# A nanobody against high-potential iron-sulfur protein

The target was a high-potential iron-sulfur protein from Pseudomonadota, a member of a family of small electron carriers.

Target sequence: MKPSRRIWLKNVAAGLAAAPWLARSAFAQAKASKEAMKYQDQPKDGQRCDTCTQFDPGAKPGAQGTCKVVDGPISPSGWCIAYVKKS

Its site consisted mostly of loops, with A36 and M37 contributed by a helix. Nonpolar residues such as V69, W79 and I81 lay among polar ones such as Q29, K38 and K44.

The binder was a nanobody, numbered sequentially along its chain, and it met the target with all three CDR loops and part of its framework.

Starting binder: QVQLVESGGGLVQAGGSLRLSCTASGRTFDLYIFAWFRQAPGKEREFLATVAGDEGTGYYMDSVKGRFTISRDKGKNTVYLQMDSLKPEDTAVYYCTAPPRSDDRPIYWGQGTQVTVSS

Predicted starting complex, target first:
Amino acid sequence: MKPSRRIWLKNVAAGLAAAPWLARSAFAQAKASKEAMKYQDQPKDGQRCDTCTQFDPGAKPGAQGTCKVVDGPISPSGWCIAYVKKS
Amino acid sequence: QVQLVESGGGLVQAGGSLRLSCTASGRTFDLYIFAWFRQAPGKEREFLATVAGDEGTGYYMDSVKGRFTISRDKGKNTVYLQMDSLKPEDTAVYYCTAPPRSDDRPIYWGQGTQVTVSS
């Protein structure tokens, strides 16, 4: 039989633990890596990032932007397997 | 040339499950990466998941992560999408795609399979 006389002190500390899982909830879902998504800096079959629904352009025309799916700087002339043409 | 045939769609109640299959013709499985997309009526097509890298680990968009699982069976030339905890907003035509690993090949698409989730 394990002694249970220390249960009371451990149970009191549990009431203060609500904050740790809230801090853990601040962990953001990482975007996919360029390698995993077969990202390339050139178009594929006429498909390119600046015509993709997931592309957010940079500050200047032709500058690298970002993608909702792929991590890191994204060429407007690039491509990956998550490509979806804007309608 | 590659043909992709999706199957397993249908009508299911919210909270239910379906498994979609995508069977590739010929000896294409090692030359291509497979992915699933969907398109709901009146909306843009949406990327859902892919089998990333050669290790077969899946990547998922947040809208389906934890509910959908992509897997592959090389012996059957088949890619699966297991869909659990389905919601009415999952109603769409689901497409299997086969982007090539090399730049000298076209991207292939299946004809699509309808999934309808009733509330």
């Amino acid at each position: 039989m394990k002694p249970s006389r220390r249960i009371w002190l451990k149970n009191v500390a549990a009431g203060l633990a609500a904050a740790p899982w809230l801090a853990r909830s601040a962990f953001a879902q990482a975007k996919a890596s360029k390698e995993a998504m077969k990202y390339q800096d050139q178009p594929k079959d006429g498909q390119r990032c600046d015509t993709c629904t997931q592309f957010d352009p940079g500050a200047k025309p032709g500058a690298q932007g970002t993608c909702k799916v792929v991590d890191g700087p994204i060429s407007p002339s690039g491509w990956c397997i998550a490509y979806v043409k804007k309608s | 040339q590659v043909q992709l045939v999706e199957s397993g769609g249908g009508l299911v109640q919210a909270g239910g499950s379906l498994r979609l299959s995508c069977t590739a013709s010929g000896r294409t499985f090692d030359l291509y990466i497979f992915a699933w997309f969907r398109q709901a009526p009146g909306k843009e097509r949406e990327f859902l998941a892919t089998v990333a890298g050669d290790e077969g680990t899946g990547y998922y968009m947040d809208s389906v992560k934890g509910r959908f699982t992509i897997s592959r069976d090389k012996g059957k030339n088949t890619v699966y999408l297991q869909m659990d905890s389905l919601k009415p907003e999952d109603t769409a035509v689901y497409y299997c795609t086969a982007p090539p690993r090399s730049d000298d090949r076209p991207i292939y698409w299946g004809q699509g399979t309808q999934v309808t989730v009733s509330s």

All structures and effects described here came from a structural model and remain unverified predictions. Each trial mutated the running best, initially the starting binder, and was judged against it.

## The CDR loops at the rim

In the model, G53->R rendered the binder no more or less sticky toward the target. This CDR2 glycine had grazed target A36, and the arginine only brushed target E35, forming no salt bridge despite the opposite charges. Binder Y59 picked up contacts with target K31 and V69, but the mutation was not kept.

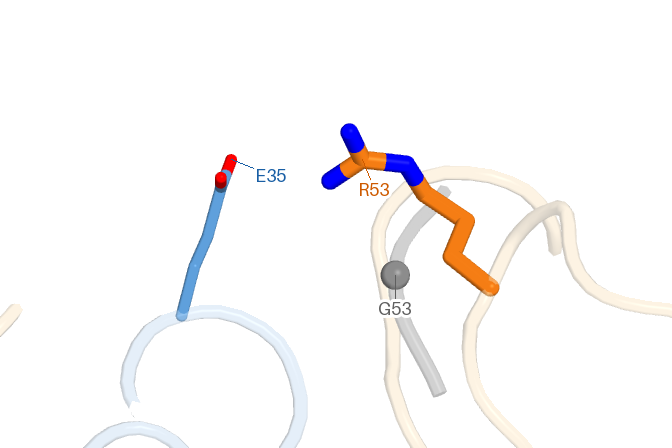
G53->R beside target E35, with the old side chain gray, the new one orange and target residues blue, as in all the close-ups. In every panel, a dashed line is a polar contact in that particular model; a bond that most other predictions lack is treated as absent in the text.

Y32->D/I107->Q was predicted to make the binder stick more tightly. In CDR1, Y32 had lacked a steady partner, whereas the aspartate brought a negative charge to the fringe of target K38. In CDR3, the glutamine kept the isoleucine's contact with target W79 but lost that with K44. Binder A35 replaced T50 against target I81, and binder Y59 gained target M37 and V69. Neither mutation could be credited alone, and the pair became the running best.

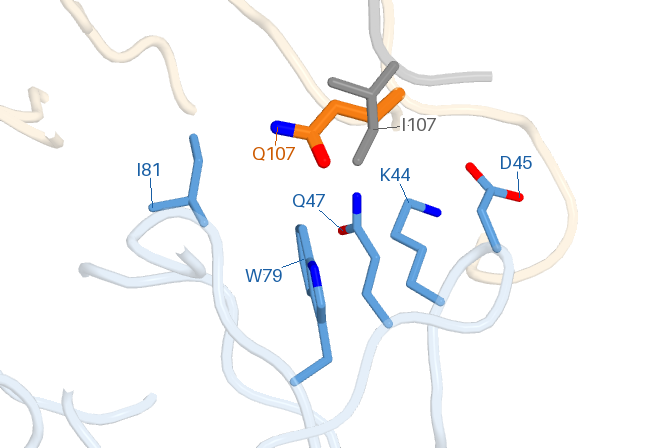
I107->Q with target K44, D45, Q47, W79 and I81.

## The surface facing target M37 and I81

The binder bearing A35->Y was predicted to stick far worse than the running best. The CDR1 alanine had rested against target I81, and with tyrosine the model found no reliable docking arrangement. The space probably could not hold an aromatic ring.

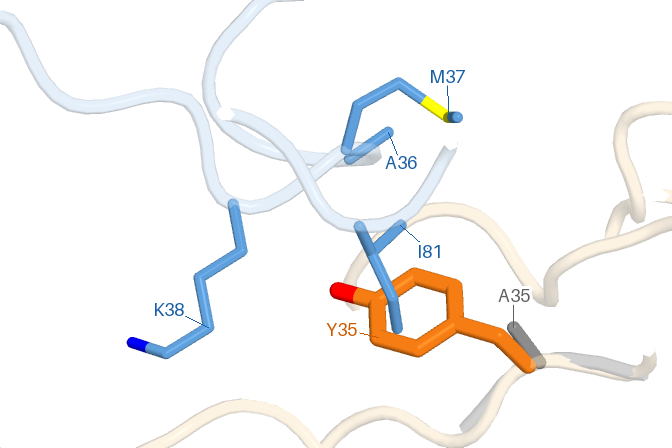
A35->Y, laid onto the earlier design's pose, with target A36, M37, K38 and I81.

The Y59->H/P100->L variant was predicted to bind less avidly than the running best. Y59, in CDR2, had lain across target K31, A32, M37 and V69, of which histidine retained only A32. In CDR3, the backbone hydrogen bond from position 100 to target K38 faded to a glancing contact. Binder P99 also left target W79, and binder D103 lost its hydrogen bond to target Q42. Either mutation could have been responsible.

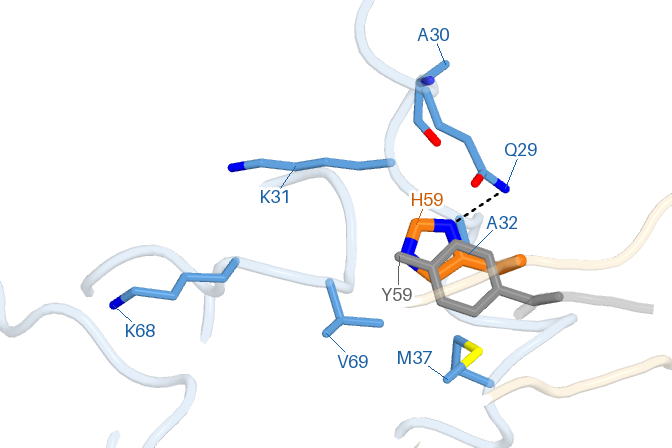
Y59->H with target Q29, A30, K31, A32, M37, K68 and V69.

Y59->V, made alone, rendered the modelled binder less sticky. The binder docked differently, and of the tyrosine's partners valine touched only target M37. Although nonpolar, valine was probably too short to cover this patch.

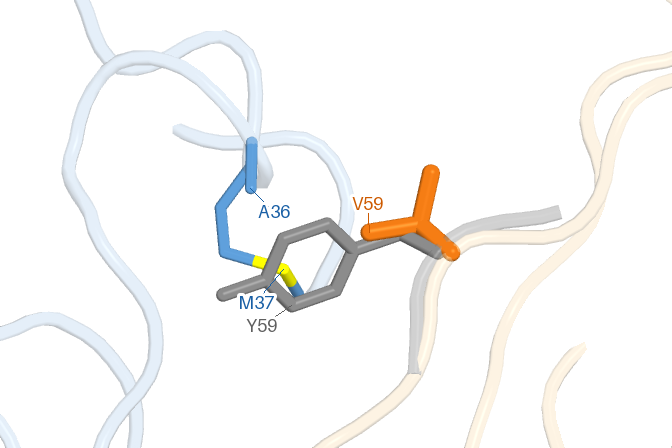
Y59->V with target A36 and M37, the old binder laid onto the new pose.

With A35->G, the binder was expected to stick about as before. Losing the methyl group loosened this position's contact with target I81, which also parted from binder I33 but met binder T97. That exchange may have offset the loss, and the alanine stayed.

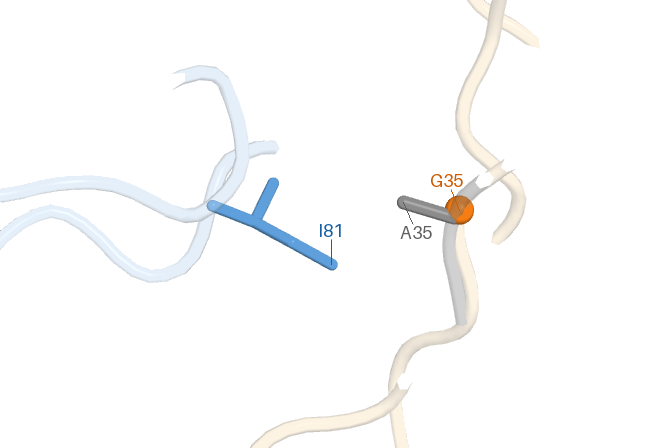
A35->G beside target I81.

The binder bearing P99->R was predicted to stick far worse than the running best. This CDR3 proline had nestled against target K38, W79 and I81, and the arginine variant could not be placed with confidence. A long, positive side chain presumably suited neither the nonpolar surface nor the neighboring lysine.

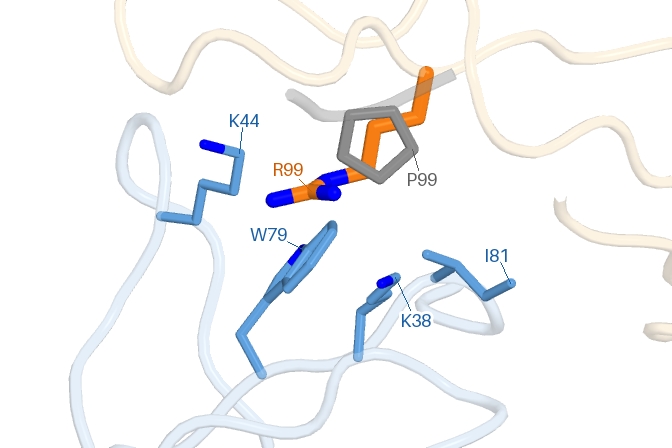
P99->R with target K38, K44, W79 and I81.

The A35->I variant was expected to bind less avidly. Isoleucine still touched target I81, but the binder shifted. Its F47 and Y59 left target M37 and its M61 left V69, while its E44 and F47 found target K86 and V69, respectively. Together with tyrosine and glycine, this suggested that position 35 had room only for small residues.

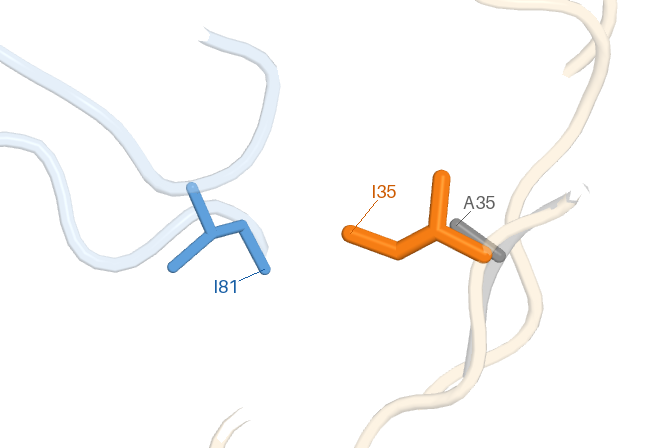
A35->I beside target I81, the old binder laid onto the new pose.

In the model, Y59->P/P100->D rendered the binder less sticky. Proline at 59 retained target A32 and M37 but did not reach K31 or V69. Aspartate at 100 lost the backbone hydrogen bond to target K38 and merely skimmed K44. The added negative charge found no salt bridge, though its effect could not be separated from the loss of the tyrosine.

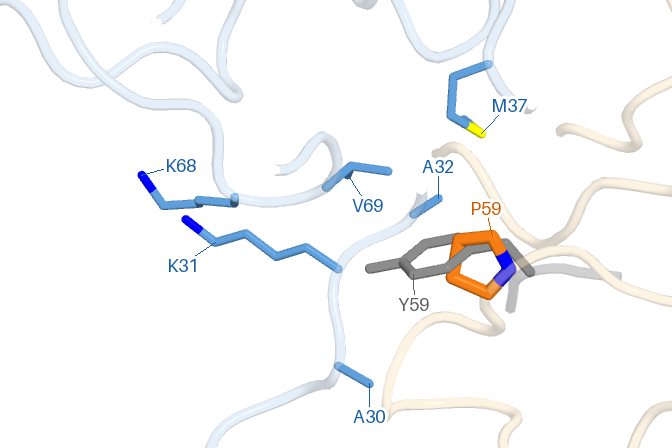
Y59->P with target A30, K31, A32, M37, K68 and V69.

## CDR3 and CDR2 around the target's lysines

P106->R was predicted to make the binder stick less tightly. The CDR3 proline had lightly touched target K44 and D45, whereas arginine had no lasting partner. Binder F47 gained target V69, but the bond from binder D103 to target Q42 disappeared. The proline may have helped to shape the loop, or the positive charge may have been unwelcome near K44.

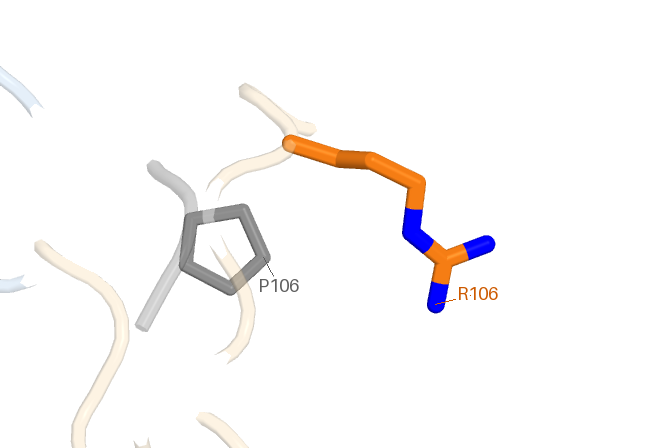
P106->R, the old binder laid onto the new pose, with no target residue close enough to draw.

The binder bearing Y59->D was predicted to stick far worse than the running best. The tyrosine's spread over target K31, A32, M37 and V69 gave way to an uncertain placement of the whole binder. A short, charged side chain was probably a poor cover for this largely nonpolar patch, even with a lysine nearby.

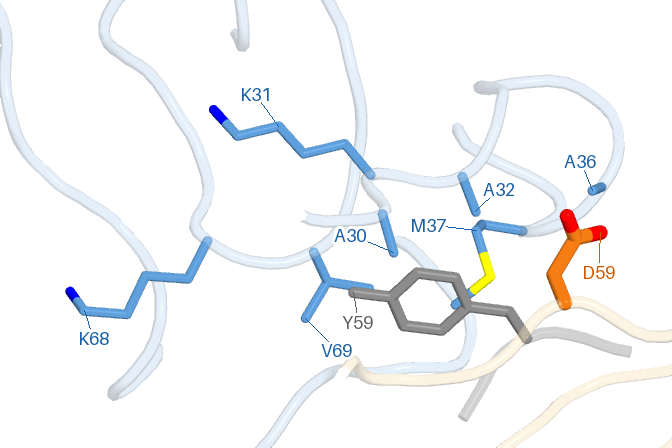
Y59->D with target A30, K31, A32, A36, M37, K68 and V69.

The R101->D variant was predicted to bind far more avidly than the running best. The CDR3 arginine had hydrogen-bonded to target K38 through the backbone, while carrying the same charge as that lysine. Aspartate formed a salt bridge with it, plausibly turning repulsion into attraction. The gain came despite the loss of binder D103's bond to target Q42, and this variant became the running best.

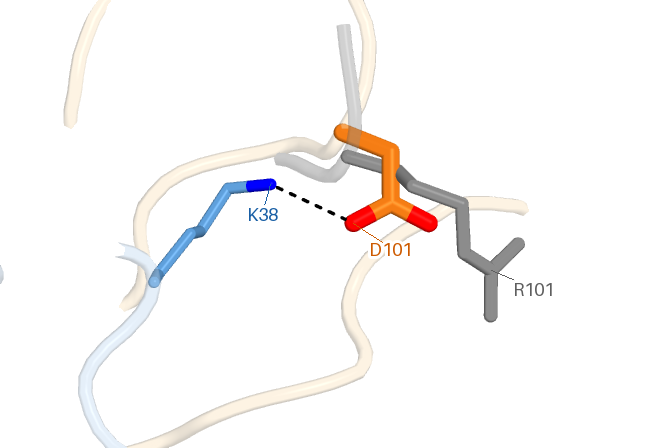
R101->D beside target K38.

In the model, A52->S rendered the binder far less sticky. Alanine and serine alike only grazed target A36 from CDR2. Elsewhere, binder I33 left target I81, and the hydrogen bonds from binder E44 and Q107 to target S87 and D45 vanished, although binder Y59 gained packing against target Q29. The local contacts did not explain why one hydroxyl group cost so much.

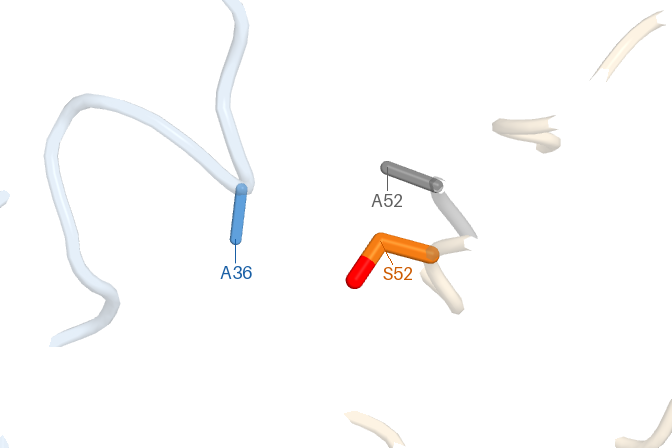
A52->S beside target A36.

Y59->T/P100->M was predicted to make the binder stick far less tightly. Y59 had by then been hydrogen-bonding to target Q29 and lying against K31, A32 and V69, while P100 had only skirted target K38 and K44. The variant had no trustworthy docking arrangement. Losing the tyrosine's broad contact was a plausible cause, but the methionine could have contributed.

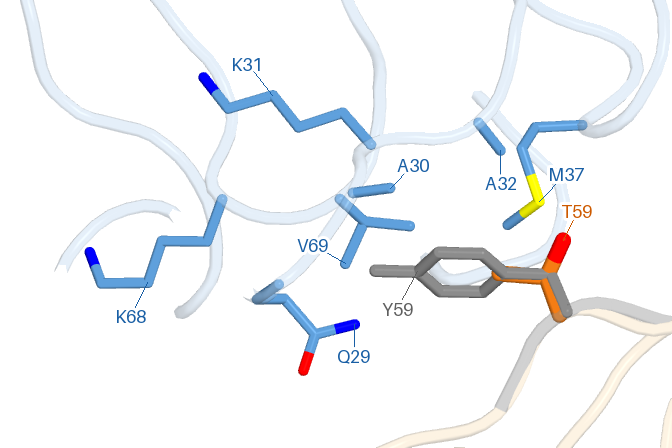
Y59->T, laid onto the earlier design's pose, with target Q29, A30, K31, A32, M37, K68 and V69.

The binder bearing P99->V was predicted to stick better than the running best. Valine met the same target residues as proline, K38, W79 and I81, and binder D32 now formed a salt bridge with K38. Unlike arginine, valine remained compact and nonpolar, and releasing proline's backbone constraint may have let the neighboring loops settle around the lysine. The mutation joined the running best.

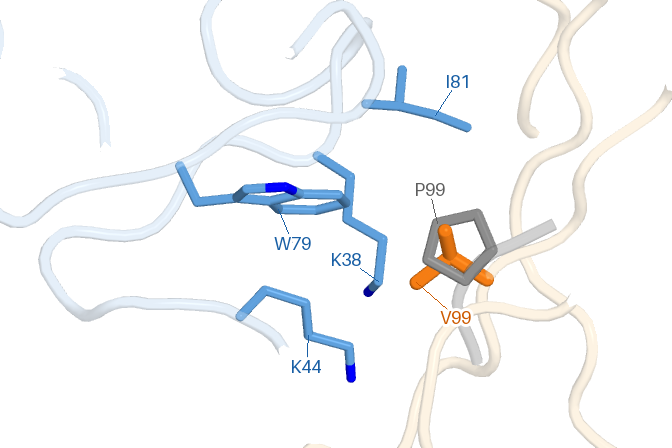
P99->V with target K38, K44, W79 and I81.

## The CDR3 tip and the CDR2 flank

The D103->P variant was expected to bind about as well as the running best. The aspartate had only brushed target Q40, Q42 and K44, and proline kept a faint contact with K44. With the earlier bond to Q42 already gone, there was apparently little to lose. The mutation was not retained.

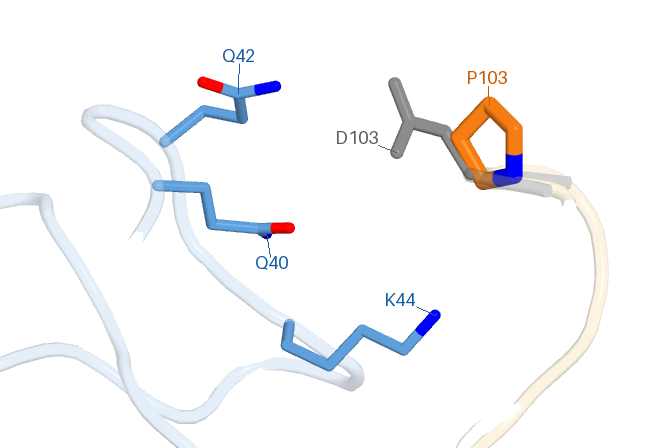
D103->P with target Q40, Q42 and K44.

In the model, D104->Y left the binder about as sticky as before. Neither residue made steady contact with the target from this CDR3 position, so the aromatic ring presumably had nothing to rest on. The aspartate stayed.

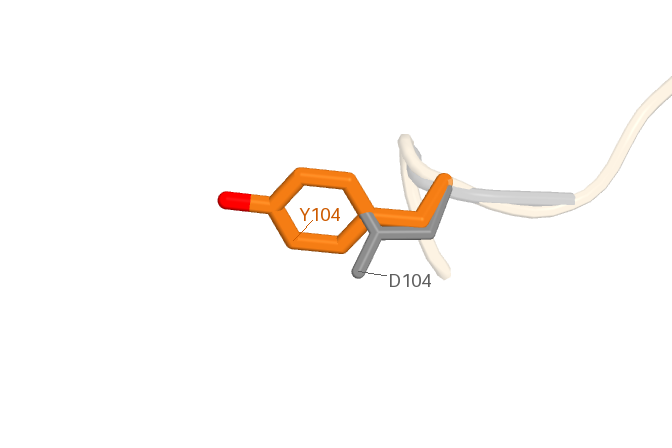
D104->Y, the old binder laid onto the new pose, with no target residue close enough to draw.

With Y59->I, the binder was expected to stick much as before. Tyrosine had lain against target Q29, A30, A32, M37 and V69, hydrogen-bonding to Q29 and the backbone of A30. Isoleucine settled against target A36 and M37, and binder Q107 gained a hydrogen bond to target Q47. A sizable nonpolar residue could evidently substitute here, although the less successful valine had been tried in an earlier background. The tyrosine was kept.

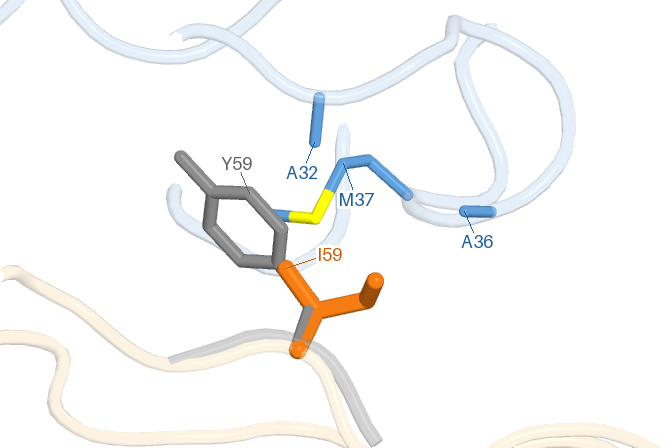
Y59->I with target A32, A36 and M37, the old binder laid onto the new pose.

The binder bearing Y59->K/V99->S was predicted to stick far worse than the running best. Lysine replaced the ring spanning target Q29 to V69, and serine replaced the nonpolar side chain against target K38, W79 and I81. The model could not dock the variant dependably. Both mutations put polar groups against largely nonpolar surfaces, and their separate effects remained unknown.

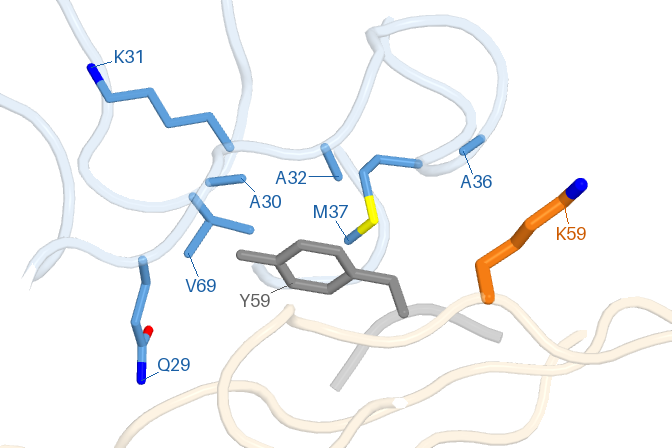
Y59->K with target Q29, A30, K31, A32, A36, M37 and V69.

## The assembled interface

The best design carried Y32->D/P99->V/R101->D/I107->Q. It was predicted to bind far better than the starting binder, with a confidently modelled interface.

Final binder: QVQLVESGGGLVQAGGSLRLSCTASGRTFDLDIFAWFRQAPGKEREFLATVAGDEGTGYYMDSVKGRFTISRDKGKNTVYLQMDSLKPEDTAVYYCTAVPDSDDRPQYWGQGTQVTVSS

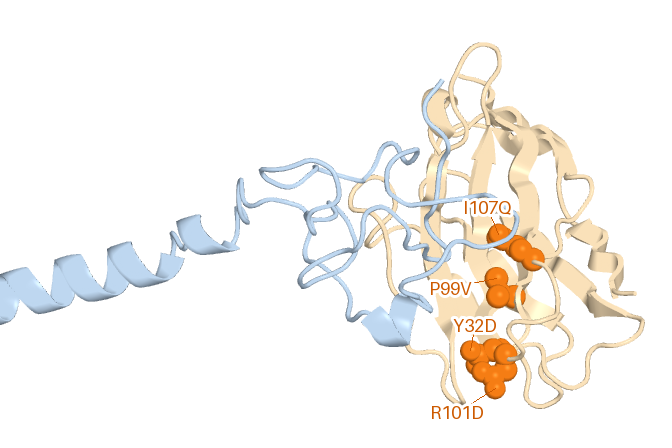
The whole final complex, with the target pale blue, the binder pale orange and side chains that differ from the start as orange spheres.

## What the target wanted from a binder

The predictions favored negative charge around target K38, supplied by binder D101 and D32, with the clearest evidence at 101. Against target W79 and I81, they favored a compact nonpolar residue at binder position 99, preferably valine, and a small one at 35, alanine or glycine.

Near target M37, binder position 59 did best with tyrosine or isoleucine. Binder F37 and F47 covered target A82, and Q107 lay against target W79, though none was tested alone. Binder positions 53, 103 and 104 tolerated the substitutions tried without benefiting.

The predictions argued against bulk at binder position 35, arginine at 99, 101 or 106, and valine or aspartate at 59. They also favored keeping alanine over serine at 52, however marginal its contact appeared.